Scientist: The target is a rhodanese domain-containing protein from Sphingobacteriaceae: MKKIIFKTFLAALVVISASLNSVAQTSPVAIPVPGLNNPWSNSQLLEPADLAANIKAGGTKTPLILNIGAVEDIKGAQHIGAVSNAETLEKLKKTVAALPKNTEIVIYCGCCPFAKCPNIRPAFNELIKAGFTNVKLLNLPTNLKTNWISKGYPLAKE

The starting design is a 64-residue minibinder: DRTRRELELEIQQQFQAYFQDMQQDLQQQRGQMTPQQQQQMMQQMQQNMDDYPEMMRRIRRRRR

The predicted pose of the binder on its target:
């Protein structure tokens, strides 16, 4: 991979952003981005802090955590992989095939904002198609690094 | 299990898809976005660009 080409491409995006940033500063409240389709209700989202606290407490009610992306495993997560790949999506199907349909499942991707990750919709749709009724998404509005790792939340021991 | 090279390619593809989708949203909907929405979009993209090298470093360190 040619790092120079990558940096030059990203620098061009930053220059465009700087031009837009000349607009006046406004409220710190998170503003929805147009075109970001988030069909999930708040009850379907699990906050990182809540999951982390559950994991640290070691409770028997910890959901089945599925890593359906390419980033690090959260402590206790089952590694599936990037399900935008058809072979990996098949692995997801096989992994959950024998589970009760009311199993609480939490999926996460972590490369990028959860709603923009190319793995979230294929994984969610597959689980719904398979009949699961209790599927949640880990609410990672930026990525795993910012919303989990930098918060000191537990990762799987490697 | 995937090799380290395959995992790196998957991450690059996911990141590129994310940026392409964000660029498309910016181009198609800029007239519909408030200045705050545009700024938030740009800040999110910048944070992910800043996080990308460390994410790749962490992925390369996974045990195989």
């Amino acid at each position: 991979m040619k790092k120079i080409i990558f940096k030059t491409f990203l620098a061009a995006l930053v220059v465009i952003s700087a031009s837009l940033n000349s607009v006046a500063q406004t409220s710190p409240v998170a503003i929805p981005v147009p075109g970001l389709n988030n069909p999930w209700s708040n009850s379907q989202l699990l906050e990182p802090a809540d999951l982390a606290a559950n994991i640290k407490a070691g409770g028997t009610k910890t959901p089945l955590i599925l890593n359906i992306g390419a980033v690090e495993d959260i402590k206790g997560a089952q590694h599936i992989g990037a399900v935008s790949n058809a072979e990996t999506l098949e692995k997801l199907k096989k992994t959950v095939a024998a589970l009760p349909k009311n199993t609480e499942i939490v999926i996460y991707c972590g490369c990028c904002p959860f709603a923009k990750c190319p793995n979230i919709r294929p994984a969610f749709n597959e689980l719904i198609k398979a009949g699961f009724t209790n599927v949640k998404l880990l609410n990672l509005p930026t990525n795993l690094k910012t919303n989990w790792i930098s918060k000191g939340y537990p990762l799987a021991k490697e | 299990d995937r090799t380290r090279r395959e995992l790196e390619l998957e991450i690059q593809q996911q990141f590129q898809a994310y940026f392409q989708d964000m660029q498309q949203d910016l181009q198609q909907q800029r007239g519909q976005m408030t200045p705050q929405q545009q700024q938030q979009m740009m800040q999110q993209m910048q944070q992910n660009m800043d996080d990308y090298p460390e994410m790749m470093r962490r992925i390369r360190r996974r045990r195989r």

How does it sit?

Colleague: It has two helices. The first runs past the target's Ala70, Pro118, Pro113 and Lys116. The second crosses the target's Val33, Asn143 and Val71, forming salt bridges with Lys145 and Glu72. Every structure and outcome here is computed, not measured, with a model's score of the interface standing in for binding.

Scientist: The first round edits helix 1 with Gln14→Asp. What happens?

Colleague: It is predicted to improve binding and becomes the incumbent, the best design so far. Gln14 only rested against the target's Pro118. Aspartate keeps that contact, adds Cys111 and hydrogen-bonds to Asn119, so a short acceptor seems to suit this spot. The binder also shifts, trading contacts elsewhere.

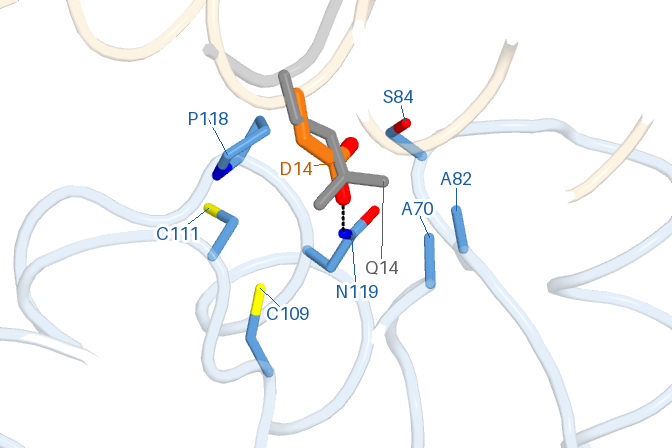
Gln14→Asp near the target's Cys111, Pro118 and Asn119, with the old side chain gray, the new one orange and target residues blue. In every panel, a dashed line is a polar contact in that particular model; some don't hold up in repeat predictions, and the text doesn't count them.

Scientist: What about Asp25→Met/Ile59→Met?

Colleague: The score hardly moves, so the incumbent stays. Met25 gives up aspartate's salt bridge to the target's Lys116 and its contact with Pro34, while Met59 reaches Glu72 as well as Val71. The effects may cancel, or both may be small.

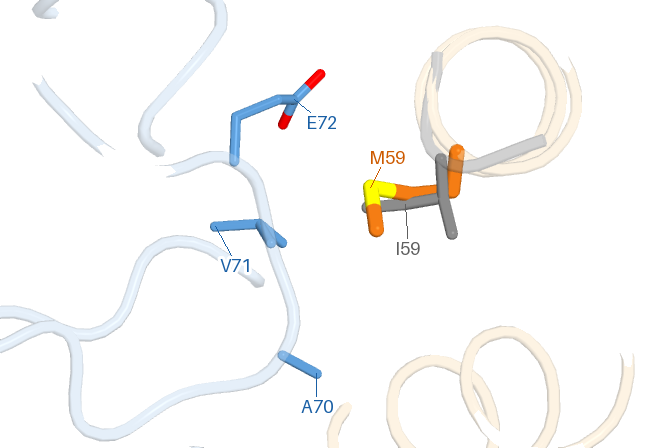
Ile59→Met beside the target's Val71 and Glu72.

Scientist: And Asp21→Gln/Asp51→Leu, one edit in each helix?

Colleague: That is predicted to impair binding severely, and the binder can no longer be placed reliably. Asp21 paired with the target's Lys116, while Asp51 paired with Lys145 and hydrogen-bonded to Asn143 and Thr146. Removing both charges probably unmoors both helices, though the blame can't be divided.

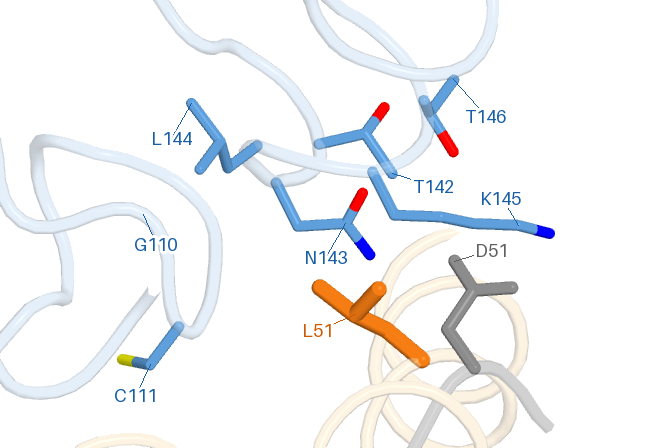
Asp51→Leu, overlaid on the earlier pose, near the target's Asn143, Lys145 and Thr146.

Scientist: How does Asp51→Tyr do alone?

Colleague: It is expected to hurt. The ring lies against the target's Val71, Asn143 and Lys145 and hydrogen-bonds to Glu72, but the binder shifts, and aspartate's salt bridge and hydrogen bonds disappear. Bulk appears a poor substitute for a small acid among these polar partners.

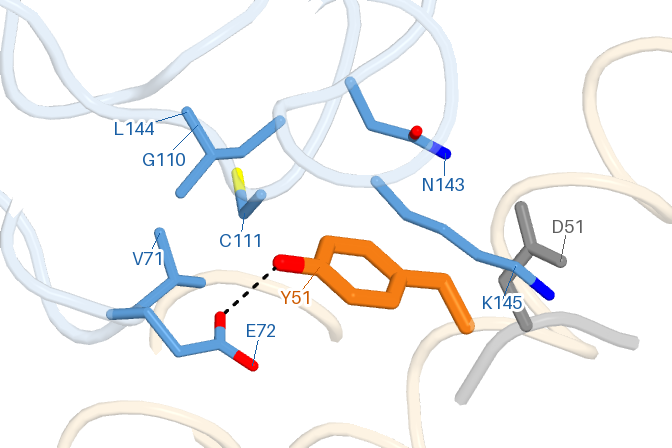
Asp51→Tyr among the target's Val71, Glu72, Asn143 and Lys145.

Scientist: Does Gln29→Trp/Gln37→Val change things?

Colleague: It comes out about level by the score and isn't kept. Trp29 covers the target's Val33 and Pro34, where glutamine met only Pro34, and position 37 still touches Val33. More hydrophobic surface against this loop brings no evident gain.

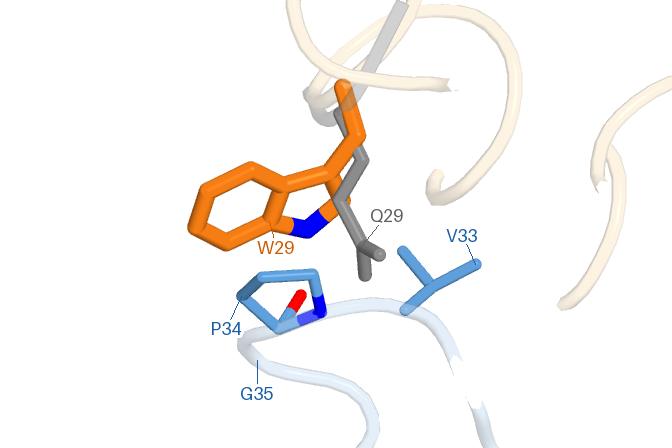
Gln29→Trp by the target's Val33 and Pro34, with the old binder overlaid on the new pose.

Scientist: What comes of Leu7→Ile/Asp14→Ile?

Colleague: The pair is inferior by the score. Ile7 loses leucine's faint contact with the target's Ala70 and His79. Ile14 still sits against Cys111 and Pro118 but cannot hydrogen-bond to Asn119. That missing bond is the likelier cause, given the first round.

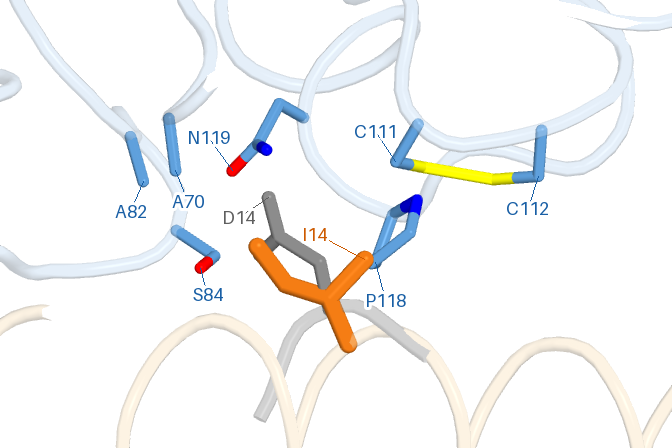
Asp14→Ile near the target's Cys111, Pro118 and Asn119.

Scientist: And Arg2→Lys/Asp25→Glu?

Colleague: This pair is expected to help and becomes the incumbent. Position 2 has no lasting contact either way. Glu25 stays against the target's Pro34 but loses the Lys116 salt bridge. Elsewhere, the binder's Asp51 and Met55 pack against the target's Asn143, and Met55 against Lys145 too. Helix 2 may be better seated, but the edited residues' own contacts don't explain the gain.

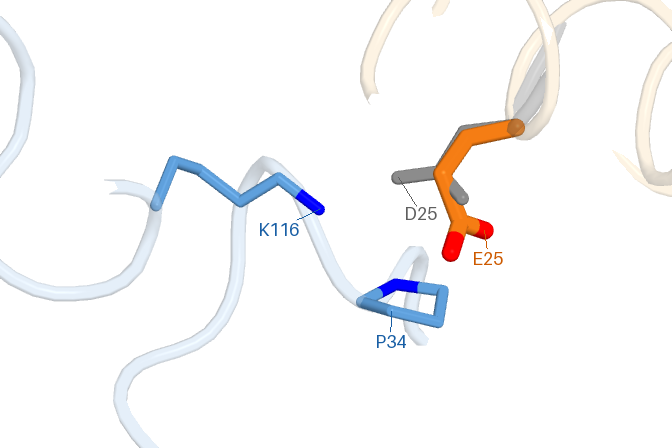
Asp25→Glu near the target's Pro34 and Lys116, with the old binder overlaid on the new pose.

Scientist: Where does Arg5→Gln/Arg58→Asp land?

Colleague: Below the incumbent, as it is predicted to impair binding. Position 5 stays off the interface. Arg58 lay against the target's Ile149 and formed a salt bridge with Glu72. Aspartate loses both and puts a negative charge beside that glutamate, so repulsion plausibly contributes.

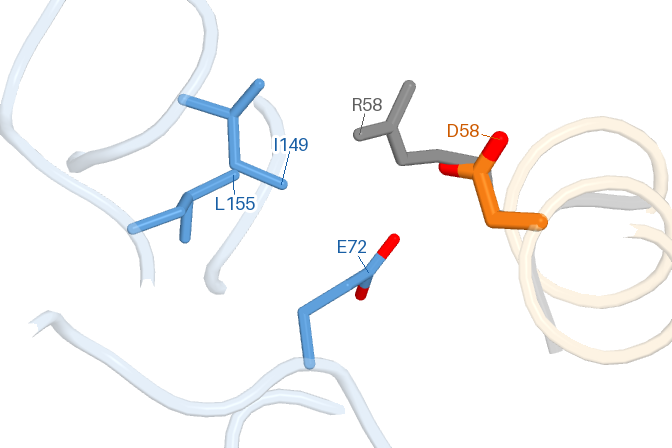
Arg58→Asp near the target's Glu72 and Ile149.

Scientist: What about Pro35→Leu, in helix 2?

Colleague: No real change in binding is predicted, and the incumbent stands. Neither proline nor leucine holds a contact with the target, which fits the result, although the binder's placement shifts.

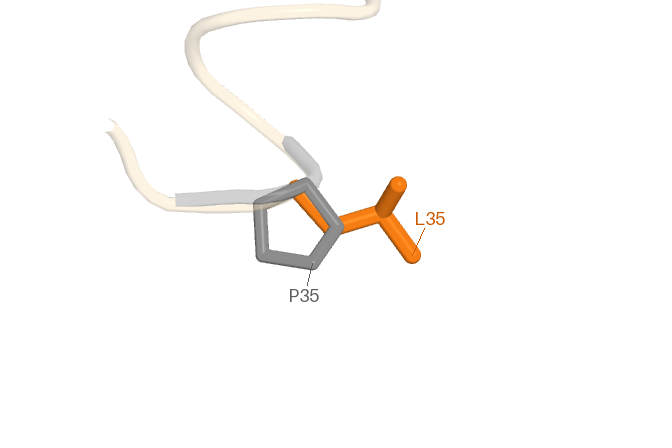
Pro35→Leu, with the old binder overlaid on the new pose and no target residue close enough to draw.

Scientist: How does Glu25→Arg/Met45→Lys compare?

Colleague: By the score, it is inferior. Arg25 still touches the target's Pro34 but brings positive charge close to Lys116, while position 45 has no regular partner before or after. Since aspartate, glutamate and methionine were tolerated at 25, repulsion is a reasonable suspect, though the edit isn't tested alone.

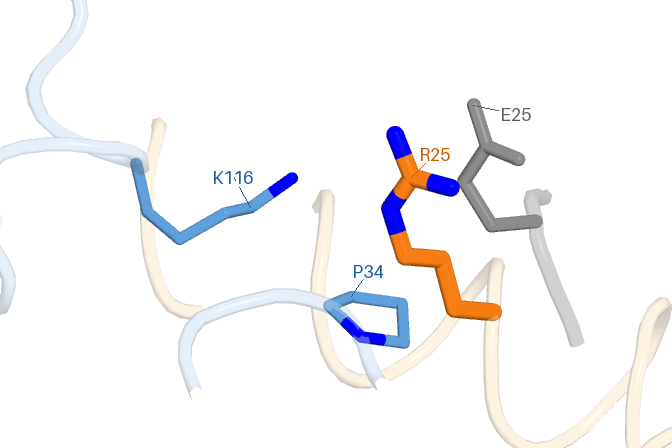
Glu25→Arg near the target's Pro34 and Lys116.

Scientist: And Tyr18→Lys?

Colleague: It is expected to hurt badly, leaving no dependable bound arrangement. Tyrosine's ring lay against the target's Cys112, Pro113 and Lys116. Lysine lacks that flat face and would probably put its charge near Lys116, so the ring looks like an anchor for helix 1.

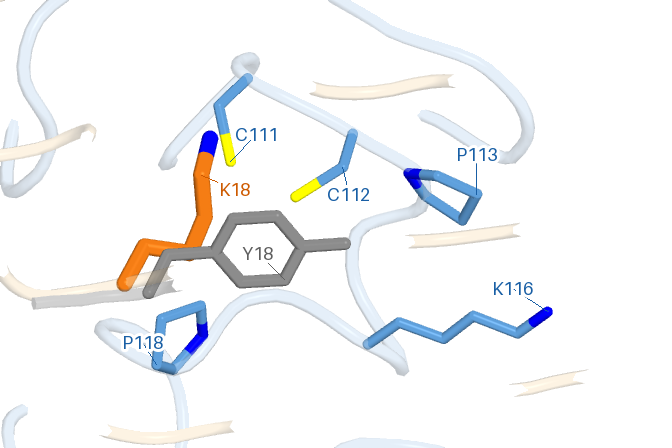
Tyr18→Lys by the target's Cys112, Pro113 and Lys116.

Scientist: What does Arg30→Lys do?

Colleague: It is essentially neutral by the score and isn't carried forward. The edit preserves the charge at a helix 1 position where neither side chain consistently meets the target.

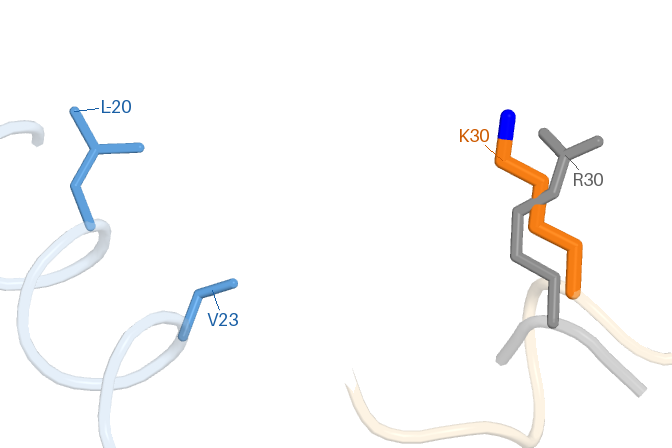
Arg30→Lys, with the target's Leu20 and Val23.

Scientist: And Ala17→Gly/Arg61→Gln?

Colleague: Together they are predicted to impair binding. Alanine's methyl rested on the target's Pro118, which glycine only grazes, and Gln61 loses arginine's marginal contact with Glu158. The binder's Asp14 also leaves Pro118, and its Asp51 loses the bond to the target's Thr146. Glycine may loosen both the packing and the helix, but the edits aren't separated.

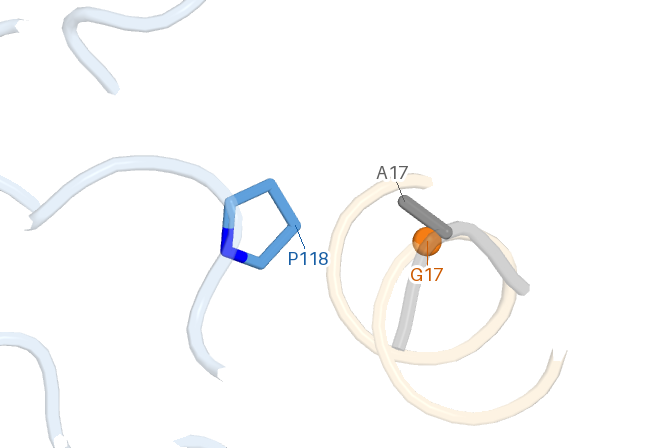
Ala17→Gly beside the target's Pro118.

Scientist: How does Phe19→Met/Met55→Ile fare?

Colleague: It roughly ties the incumbent by the score, so it isn't adopted. Position 19 stays clear of the target. Met55 touched the target's Val71, Cys111, Asn143 and Lys145, whereas the shorter isoleucine keeps only Lys145. Methionine's extra reach appears dispensable.

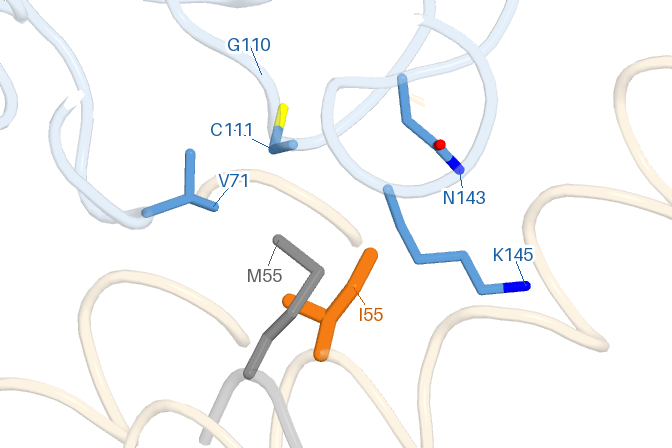
Met55→Ile among the target's Val71, Cys111, Asn143 and Lys145.

Scientist: What about Asp14→Glu/Gln44→Leu?

Colleague: It is expected neither to help nor to hurt, and the incumbent remains. Glu14 keeps aspartate's partners, including the bond to the target's Asn119, and adds Gly69 and a bond to Ala70's backbone. Leu44 meets the target's Leu36 and Thr142 as well as Pro113, glutamine's partner. The added contacts bring no net gain.

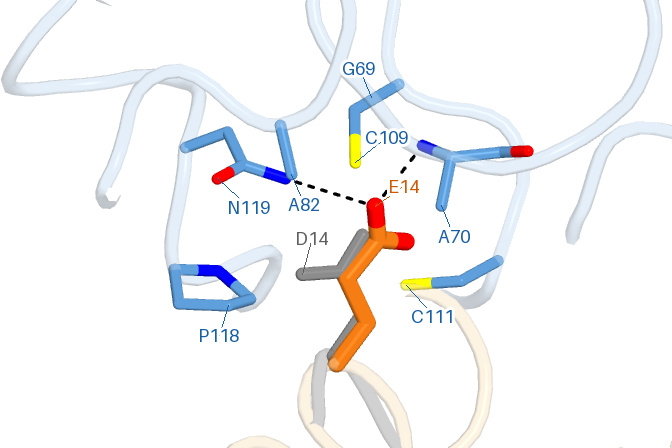
Asp14→Glu near the target's Ala70, Pro118 and Asn119, with the old binder overlaid on the new pose.

Scientist: And Glu10→Asn/Tyr52→Ile?

Colleague: Predicted binding is about the same, so neither edit is kept. Glu10 skimmed the target's Ala70, and asparagine settles against Ala82 instead. Position 52 has no stable contact with either side chain. Both sites seem peripheral.

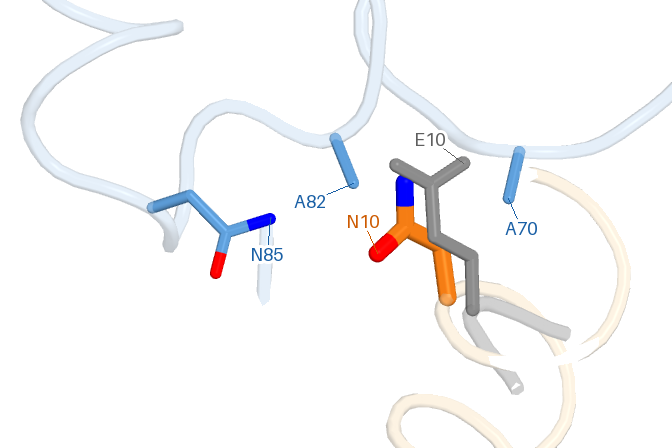
Glu10→Asn near the target's Ala70 and Ala82.

Scientist: How does Arg58→Tyr turn out?

Colleague: This edit is expected to hurt. Tyrosine stays against the target's Ile149 but loses Glu72, and the binder's Ile59 comes away from the target's Val71 and Glu72. Aspartate and tyrosine both forfeit the salt bridge, suggesting that arginine's positive charge is what suits this site.

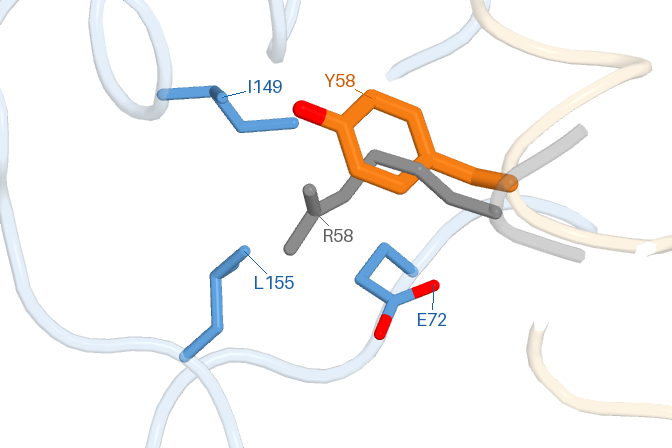
Arg58→Tyr near the target's Glu72 and Ile149.

Scientist: And Tyr18→Phe/Gln44→Leu?

Colleague: That combination is superior by the score and becomes the incumbent. Phe18 keeps tyrosine's contacts with the target's Cys112, Pro113 and Lys116, so the hydroxyl seems unnecessary. Leu44 again extends from Pro113 to Leu36 and Thr142, plausibly building a larger hydrophobic patch with the ring. But Leu44 brought no gain alongside Glu14, and neither edit is tested alone, so credit goes to the pair.

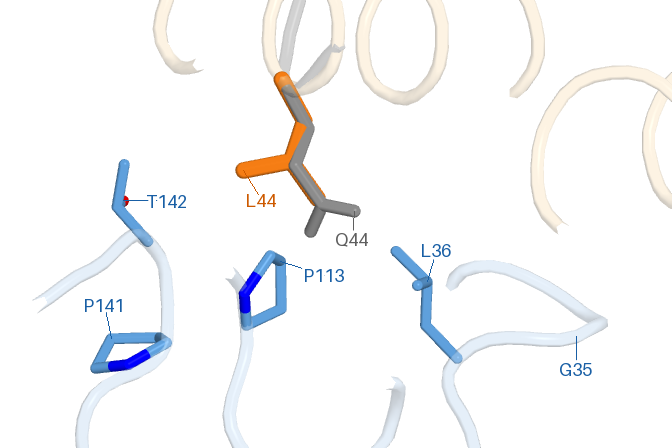
Gln44→Leu among the target's Leu36, Pro113 and Thr142.

Scientist: Which design is best overall?

Colleague: That one, carrying Arg2→Lys/Gln14→Asp/Tyr18→Phe/Asp25→Glu/Gln44→Leu. It is far superior to the start by the score, and its interface is predicted with confidence.

Its sequence is: DKTRRELELEIQQDFQAFFQDMQQELQQQRGQMTPQQQQQMMQLMQQNMDDYPEMMRRIRRRRR

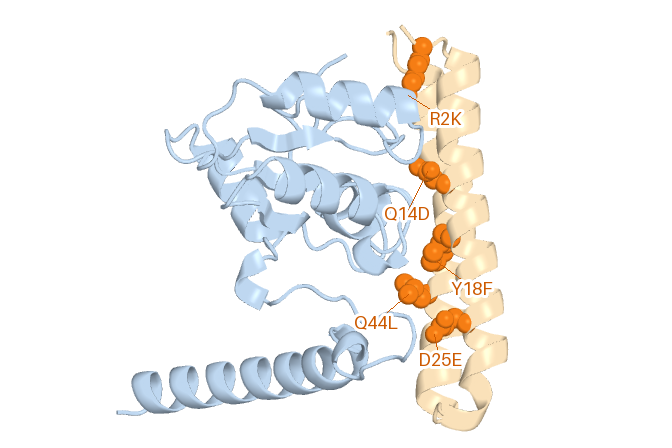
The whole final complex, with the target pale blue, the binder pale orange and side chains that differ from the start as orange spheres.

Scientist: So what does this target want from a binder?

Colleague: On helix 1, the predictions favor an acid at 14 that hydrogen-bonds to the target's Asn119, and an aromatic ring at 18 against the target's Cys112, Pro113 and Lys116. On helix 2, they favor aspartate at 51 for the target's Asn143, Lys145 and Thr146, and arginine at 58 for the target's Glu72.

With evidence only from paired edits, they also favor the binder's Ala17 against the target's Pro118, its Asp21 opposite the target's Lys116, glutamate at 25, and leucine at 44 together with Phe18.

They argue against positive charge near the target's Lys116, negative charge at binder position 58, glycine at 17, and hydrophobic replacements for the acids at 14 and 51. Extra contacts alone are no guarantee of better predicted binding, so keep the ring and the matched polar partners first.